Engineer: How does a binder grip a site where exposed aromatic rings lie among acidic and basic side chains? The target is a cold shock domain-containing protein from Cryomorphaceae, and the binder is a nanobody, numbered sequentially along its chain.

Target sequence: MSADKELRKGKVKFYIDEKLFGFLNDLETDREIYIPVAGLIDEIRKNDIVSYREVDGTNGPEAIDVKITKL

Starting nanobody: QVQLQESGGGLVQPGGSLRLSCAASGDVSSIEYMGWYRQSPGKQRELVATITDGGTTRHVYSVKGRFTISRENAKNAWYLQMNSLKPEDTGVYYCHALMDDGSSSWGQGTQVTVSS

The two are predicted to dock like this:
């Protein structure tokens, strides 16, 4: 599967600073997408609205280019 | 709060299988994520597999294809099915829950020993 470069919006479900990962829910599809620390542009916390792109990661789909945004 | 109790550990030969269980009690509806971790003597606790309250799972590369995390909502229980066990899988296995208010809970651990 090729990387999905489409810019999407999601809501941060959780992000665990000391473990360096979290998840978001996509605002259109409600899919849960993994957030590795390497995918972050901004610091995020639960309930932040973010923009992101979905790519294929080593252990499944991942969010990259994760930035705080407005709904 | 949430209380967690692991079970299912034991002694098994290489190539064998074990199924670990994690039973949750208390405010279980607040759990957003459950993870299985393991710790070998002298090493830090490492992540093995995770499952969210929405059912999304991830497994670390070293166990992918051999271990499967799952849950049974009716029993407030989570499982780690471990197949094709290797000596390097030996350790104490812990379940860990993250709740929606940011707090977390750990179980007491269950010993898994893979040896001839």

Analyst: It has to cover the rings while accommodating the charges around them. Mostly on β-strands, the target presents Phe14, Phe21, Phe23 and Tyr34, alongside charged residues such as Lys13 and Glu32. All structures and binding effects here are computed predictions, not measurements.

Engineer: What happens with Y33F in CDR1 and R58H in CDR2?

Analyst: The modelled interaction gets weaker. The binder's Tyr33 lies against target Phe14, Ile16 and Phe21. Its Arg58 contacts Phe23, Tyr34 and Asn59, hydrogen-bonds to the Pro61 backbone and forms a salt bridge with Glu62. Shorter, mostly neutral histidine may lose that bridge, but the variant has no reliable pose.

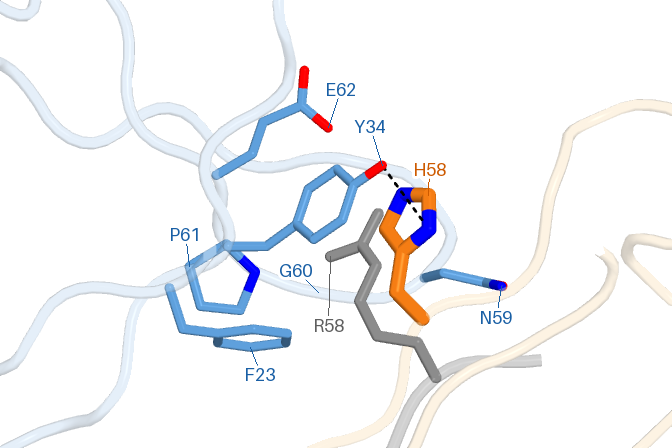
R58H near target Phe23, Tyr34 and Glu62, with the old side chain gray, the new one orange and target residues blue. Dashes in these pictures mark polar contacts in a single prediction; only those that persist from model to model count as bonds in the text.

Engineer: And D53E with R58Y, both in CDR2?

Analyst: Computed binding goes down. The binder's Asp53 pairs with target Lys13 while sitting near the like-charged Glu32. Glutamate lengthens that acid, and tyrosine removes the charge facing Glu62. Either could matter, and the new contacts are uncertain.

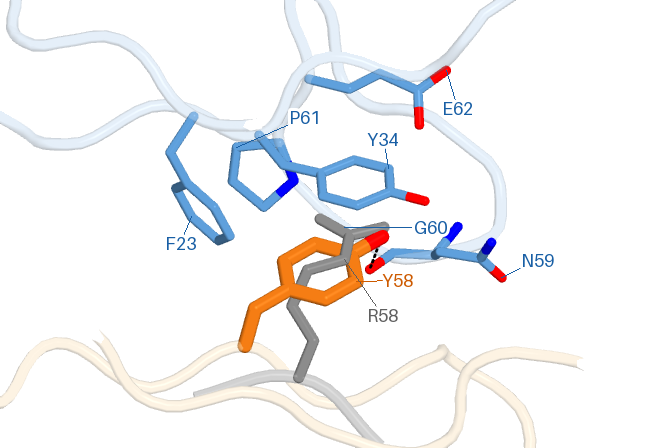
R58Y with target Phe23, Tyr34 and Glu62.

Engineer: What if D53E comes with its neighbor G54L?

Analyst: This pair is expected to hurt. The binder's Gly54 only grazes target Glu32, so leucine would bring a greasy group toward an acid. That is a possible cost, though no dependable pose emerges.

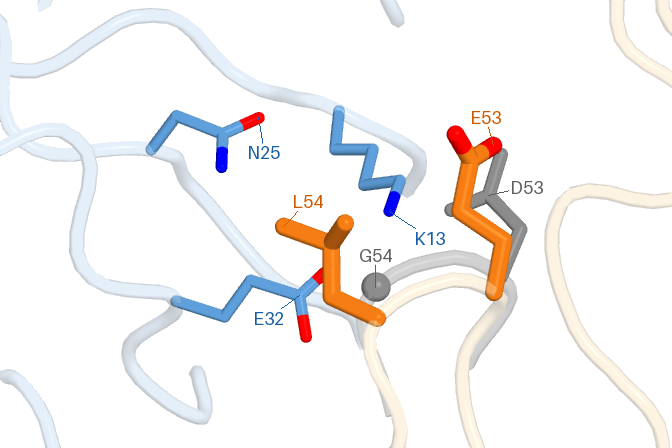
D53E and G54L with target Lys13, Asn25 and Glu32.

Engineer: How about R58K with D100S in CDR3?

Analyst: The modelled interface deteriorates, and the binder's placement is uncertain. Lysine keeps the charge but lacks arginine's flat, hydrogen-bonding guanidinium. Serine removes an acid that brushes target Lys46. Their effects cannot be separated.

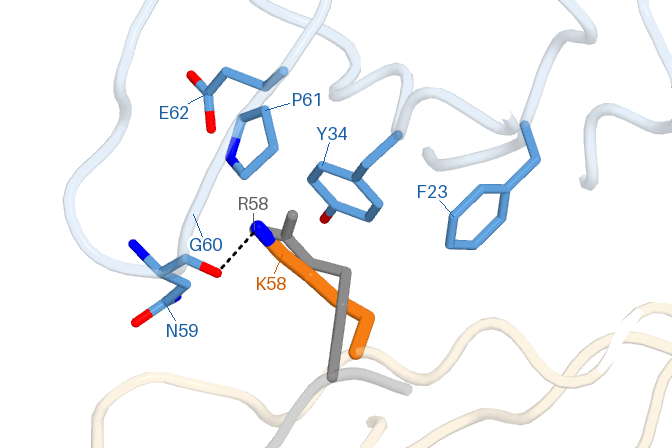
R58K with target Tyr34, Pro61 and Glu62.

Engineer: What do E32F in CDR1 and H96Y in CDR3 do?

Analyst: They are predicted to be deleterious. The binder's Glu32 forms a salt bridge with target Lys46, which phenylalanine cannot do, while His96 has no lasting target contact. Losing the bridge is a plausible cause, without a trustworthy pose to confirm it.

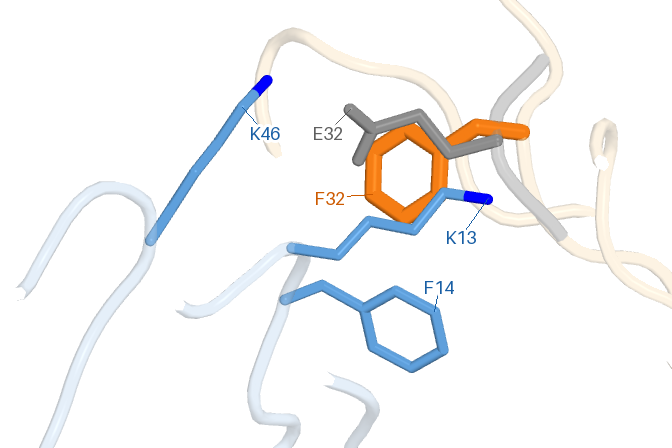
E32F with target Lys13, Phe14 and Lys46.

Engineer: And Y33F combined with L98V in CDR3?

Analyst: Computed binding falls. The binder's Leu98, like Tyr33, rests against target Phe14 and Ile16. Shorter valine might cover that hydrophobic patch less well, but the tyrosine hydroxyl goes too, and the pose is unresolved.

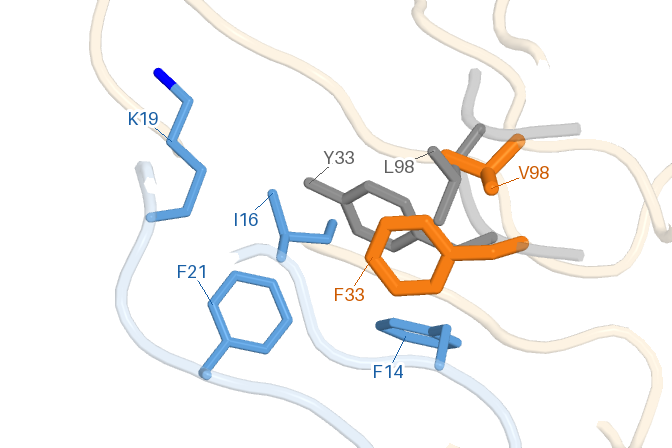
Y33F and L98V with target Phe14, Ile16 and Phe21.

Engineer: What about T56Q alone, in CDR2?

Analyst: The modelled interaction weakens. The binder's Thr56 touches target Phe23 and hydrogen-bonds to target Glu32. Glutamine finds no convincing pose, perhaps because it is too long to do both jobs.

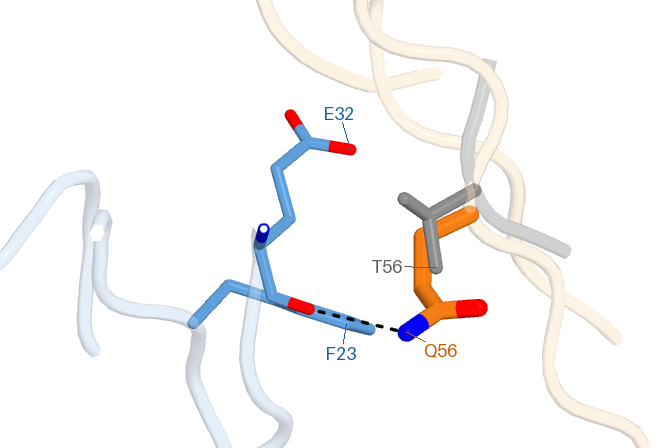
T56Q with target Phe23 and Glu32.

Engineer: How does G102E in CDR3 fare?

Analyst: The modelled interface improves, making this the running best. Gly102 has no persistent target contact, whereas glutamate reaches Lys46 in a target loop. Their opposite charges probably suit each other, although the model shows packing rather than a salt bridge.

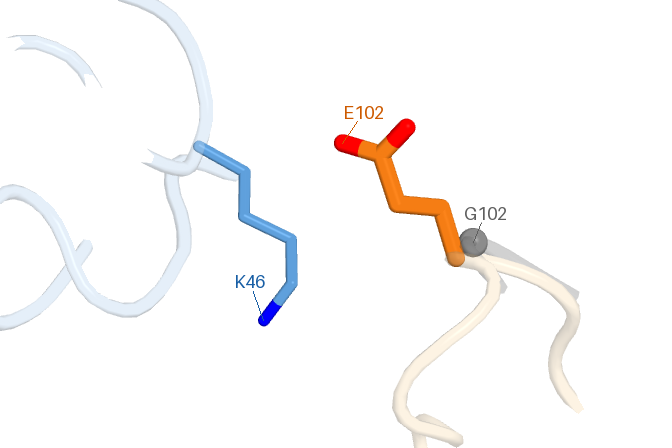
G102E with target Lys46.

Engineer: On that background, what does D53L do?

Analyst: Computed binding drops sharply, leaving no reliable pose. Leucine ends the repulsion with target Glu32 but cannot form the salt bridge to Lys13. The attraction seems the more valuable part of that trade.

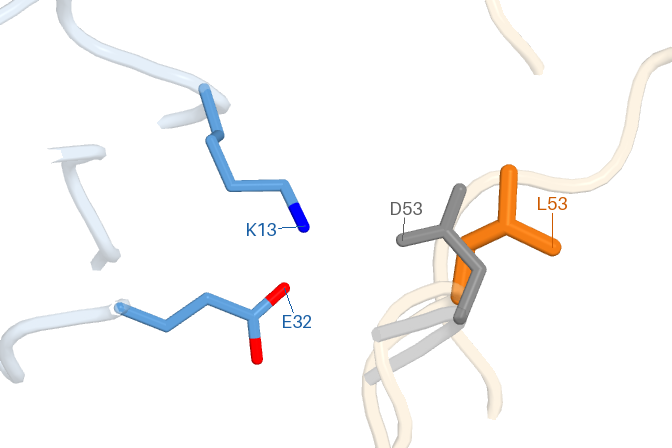
D53L with target Lys13 and Glu32.

Engineer: And Y33I by itself?

Analyst: It is expected to hurt. Isoleucine keeps target Phe14 and picks up Phe23, but loses Ile16 and Phe21. This branched side chain apparently fits the patch less well than tyrosine.

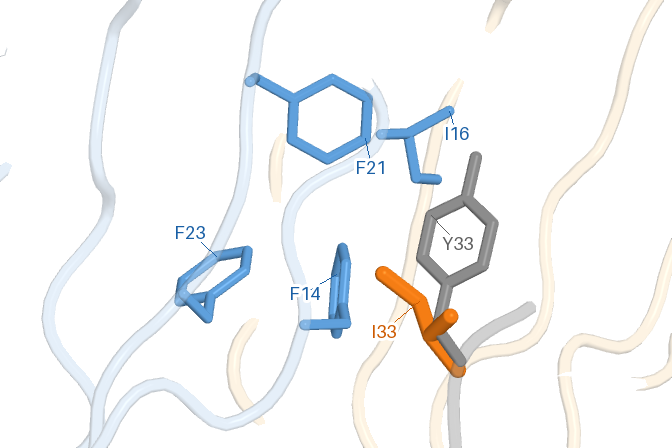
Y33I with target Phe14, Ile16, Phe21 and Phe23.

Engineer: What about Y33W with T50R in CDR2?

Analyst: The modelled interaction gets much weaker. The binder's Thr50 only skims target Phe21, and both substitutions add bulk against the aromatic surface. Crowding is plausible, but the model cannot place this variant with confidence.

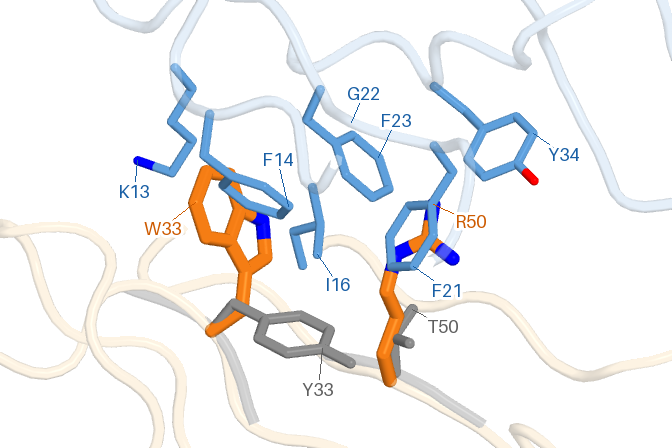
Y33W and T50R overlaid on the earlier design's pose, with target Phe14, Phe21 and Phe23.

Engineer: And Y33R with G54D?

Analyst: That pair is predicted to be strongly deleterious, with no settled pose. Arginine would bring a long, charged side chain to the target's hydrophobic patch, and aspartate an acid near target Glu32. Either mismatch could be responsible.

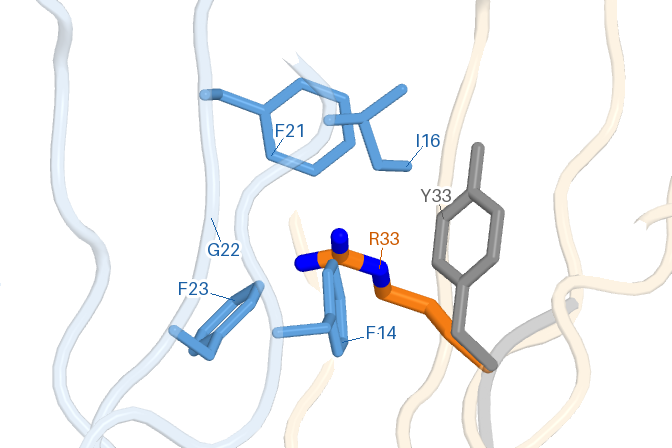
Y33R overlaid on the earlier design's pose, with target Phe14, Ile16 and Phe21.

Engineer: What follows from T52K and T56I in CDR2?

Analyst: The modelled interface deteriorates badly. Both binder threonines touch target Phe23 and hydrogen-bond to target Glu32. Isoleucine has no hydroxyl, and lysine may be too long despite its complementary charge. Without a credible pose, this remains inference.

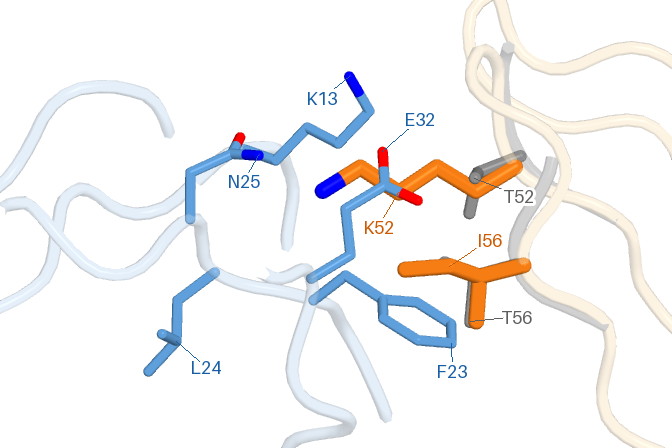
T52K and T56I overlaid on the earlier design's pose, with target Phe23 and Glu32.

Engineer: How about G54R with R58F?

Analyst: Together they are predicted to be neutral, so the running best stands. Arg54 gains a salt bridge and a backbone hydrogen bond with target Asp30, while binder Leu47 and Thr50 settle against Phe21. Phe58 keeps Tyr34 and Asn59 but gives up Phe23, the Pro61 hydrogen bond and the Glu62 bridge. Gains and losses may cancel.

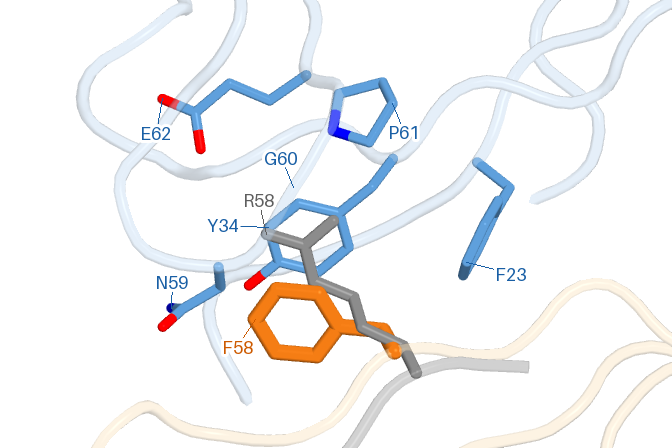
R58F with target Tyr34, Asn59 and Glu62.

Engineer: And G54R alone?

Analyst: Computed binding goes up, and it joins G102E in the running best. Where glycine offers almost nothing, arginine makes the same bonds to target Asp30 and lies along target Glu32, apparently outweighing the nearby positive charge of Lys13. Binder Thr50 again meets Phe21. The comparison suggests that R58F offsets this gain in the previous trial.

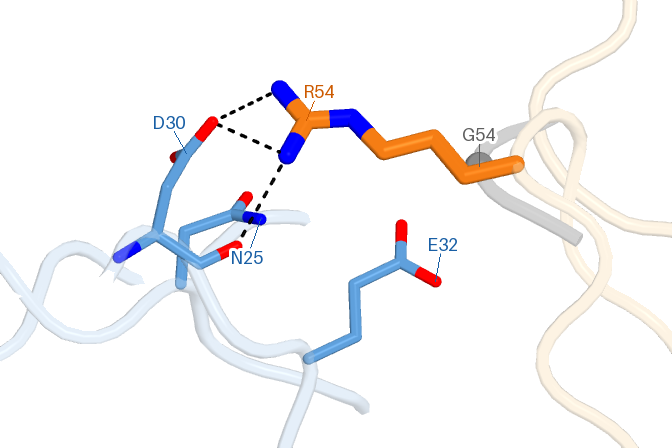
G54R with target Asn25, Asp30 and Glu32.

Engineer: What do Y33A and D100F do?

Analyst: The modelled interaction gets much stronger, and both are carried forward. Ala33 retains only target Phe14, and Phe100, like the aspartate, hardly reaches Lys46. However, the binder's Glu32 now contacts Phe14 and forms a salt bridge with Lys13. Removing the tyrosine ring may let CDR1 sit closer, but this trial cannot credit either substitution alone.

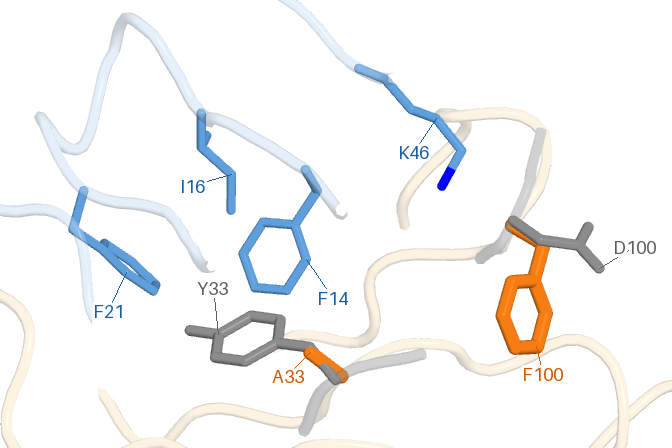
Y33A and D100F with target Phe14, Ile16, Phe21 and Lys46.

Engineer: And M34V in CDR1 with S104E in CDR3?

Analyst: They are expected to help, and both are kept. Neither binder Met34 nor Ser104 holds a target contact, nor does the new valine. Glu104 forms a salt bridge with Lys19 on a target helix, despite the neighboring Glu18, and binder His96 now touches Lys19 too. The bridge is the likelier explanation, though valine could act indirectly.

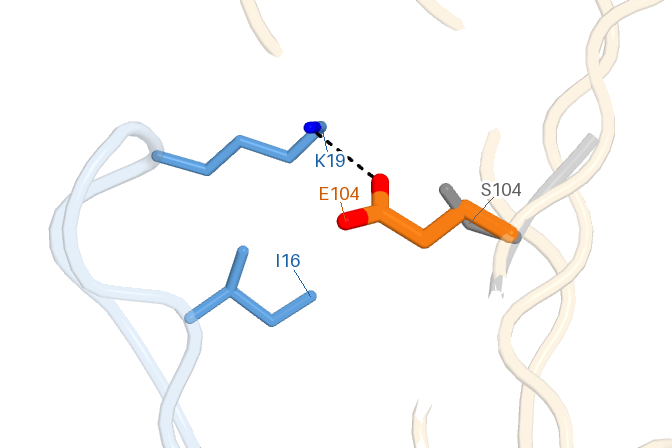
S104E with target Ile16 and Lys19.

Engineer: Which design comes out best overall?

Analyst: The one carrying Y33A, M34V, G54R, D100F, G102E and S104E. Its predicted binding is far stronger than the starting nanobody's, and its modelled interface is confident.

Final sequence: QVQLQESGGGLVQPGGSLRLSCAASGDVSSIEAVGWYRQSPGKQRELVATITDRGTTRHVYSVKGRFTISRENAKNAWYLQMNSLKPEDTGVYYCHALMFDESESWGQGTQVTVSS

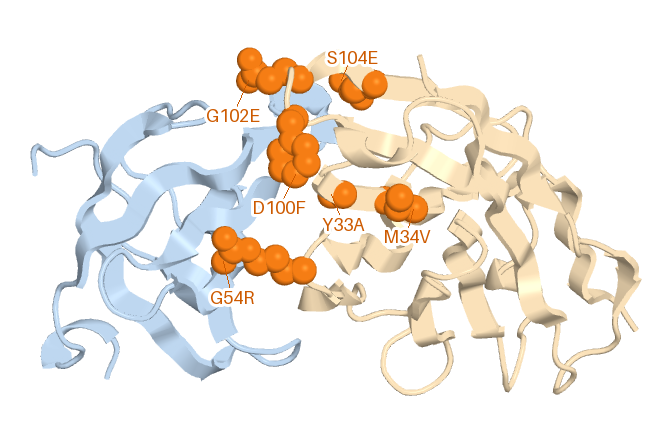
The whole final complex, with the target pale blue, the binder pale orange and side chains that differ from the start as orange spheres.

Engineer: So what does this target want from a binder?

Analyst: The predictions favor compact side chains over its hydrophobic center. Binder Ala33 and Leu98 cover target Phe14, Leu47 and Thr50 meet Phe21, and Thr52 and Thr56 touch Phe23 while hydrogen-bonding to target Glu32. Alanine's advantage is seen only alongside Phe100.

Around that center, they favor complementary charges. Binder Glu32 and Asp53 pair with target Lys13, Glu32 and Glu102 meet Lys46, and Glu104 pairs with Lys19. Binder Arg54 reaches target Asp30 and Glu32, while Arg58 links to Glu62 and the nearby loop backbone.

The clearest things to avoid, on these predictions, are leucine at binder position 53, glutamine at 56 and isoleucine at 33. Paired substitutions also argue, less directly, against replacing Arg58 or the binder's Glu32, and against large side chains at 33, 50 and 52.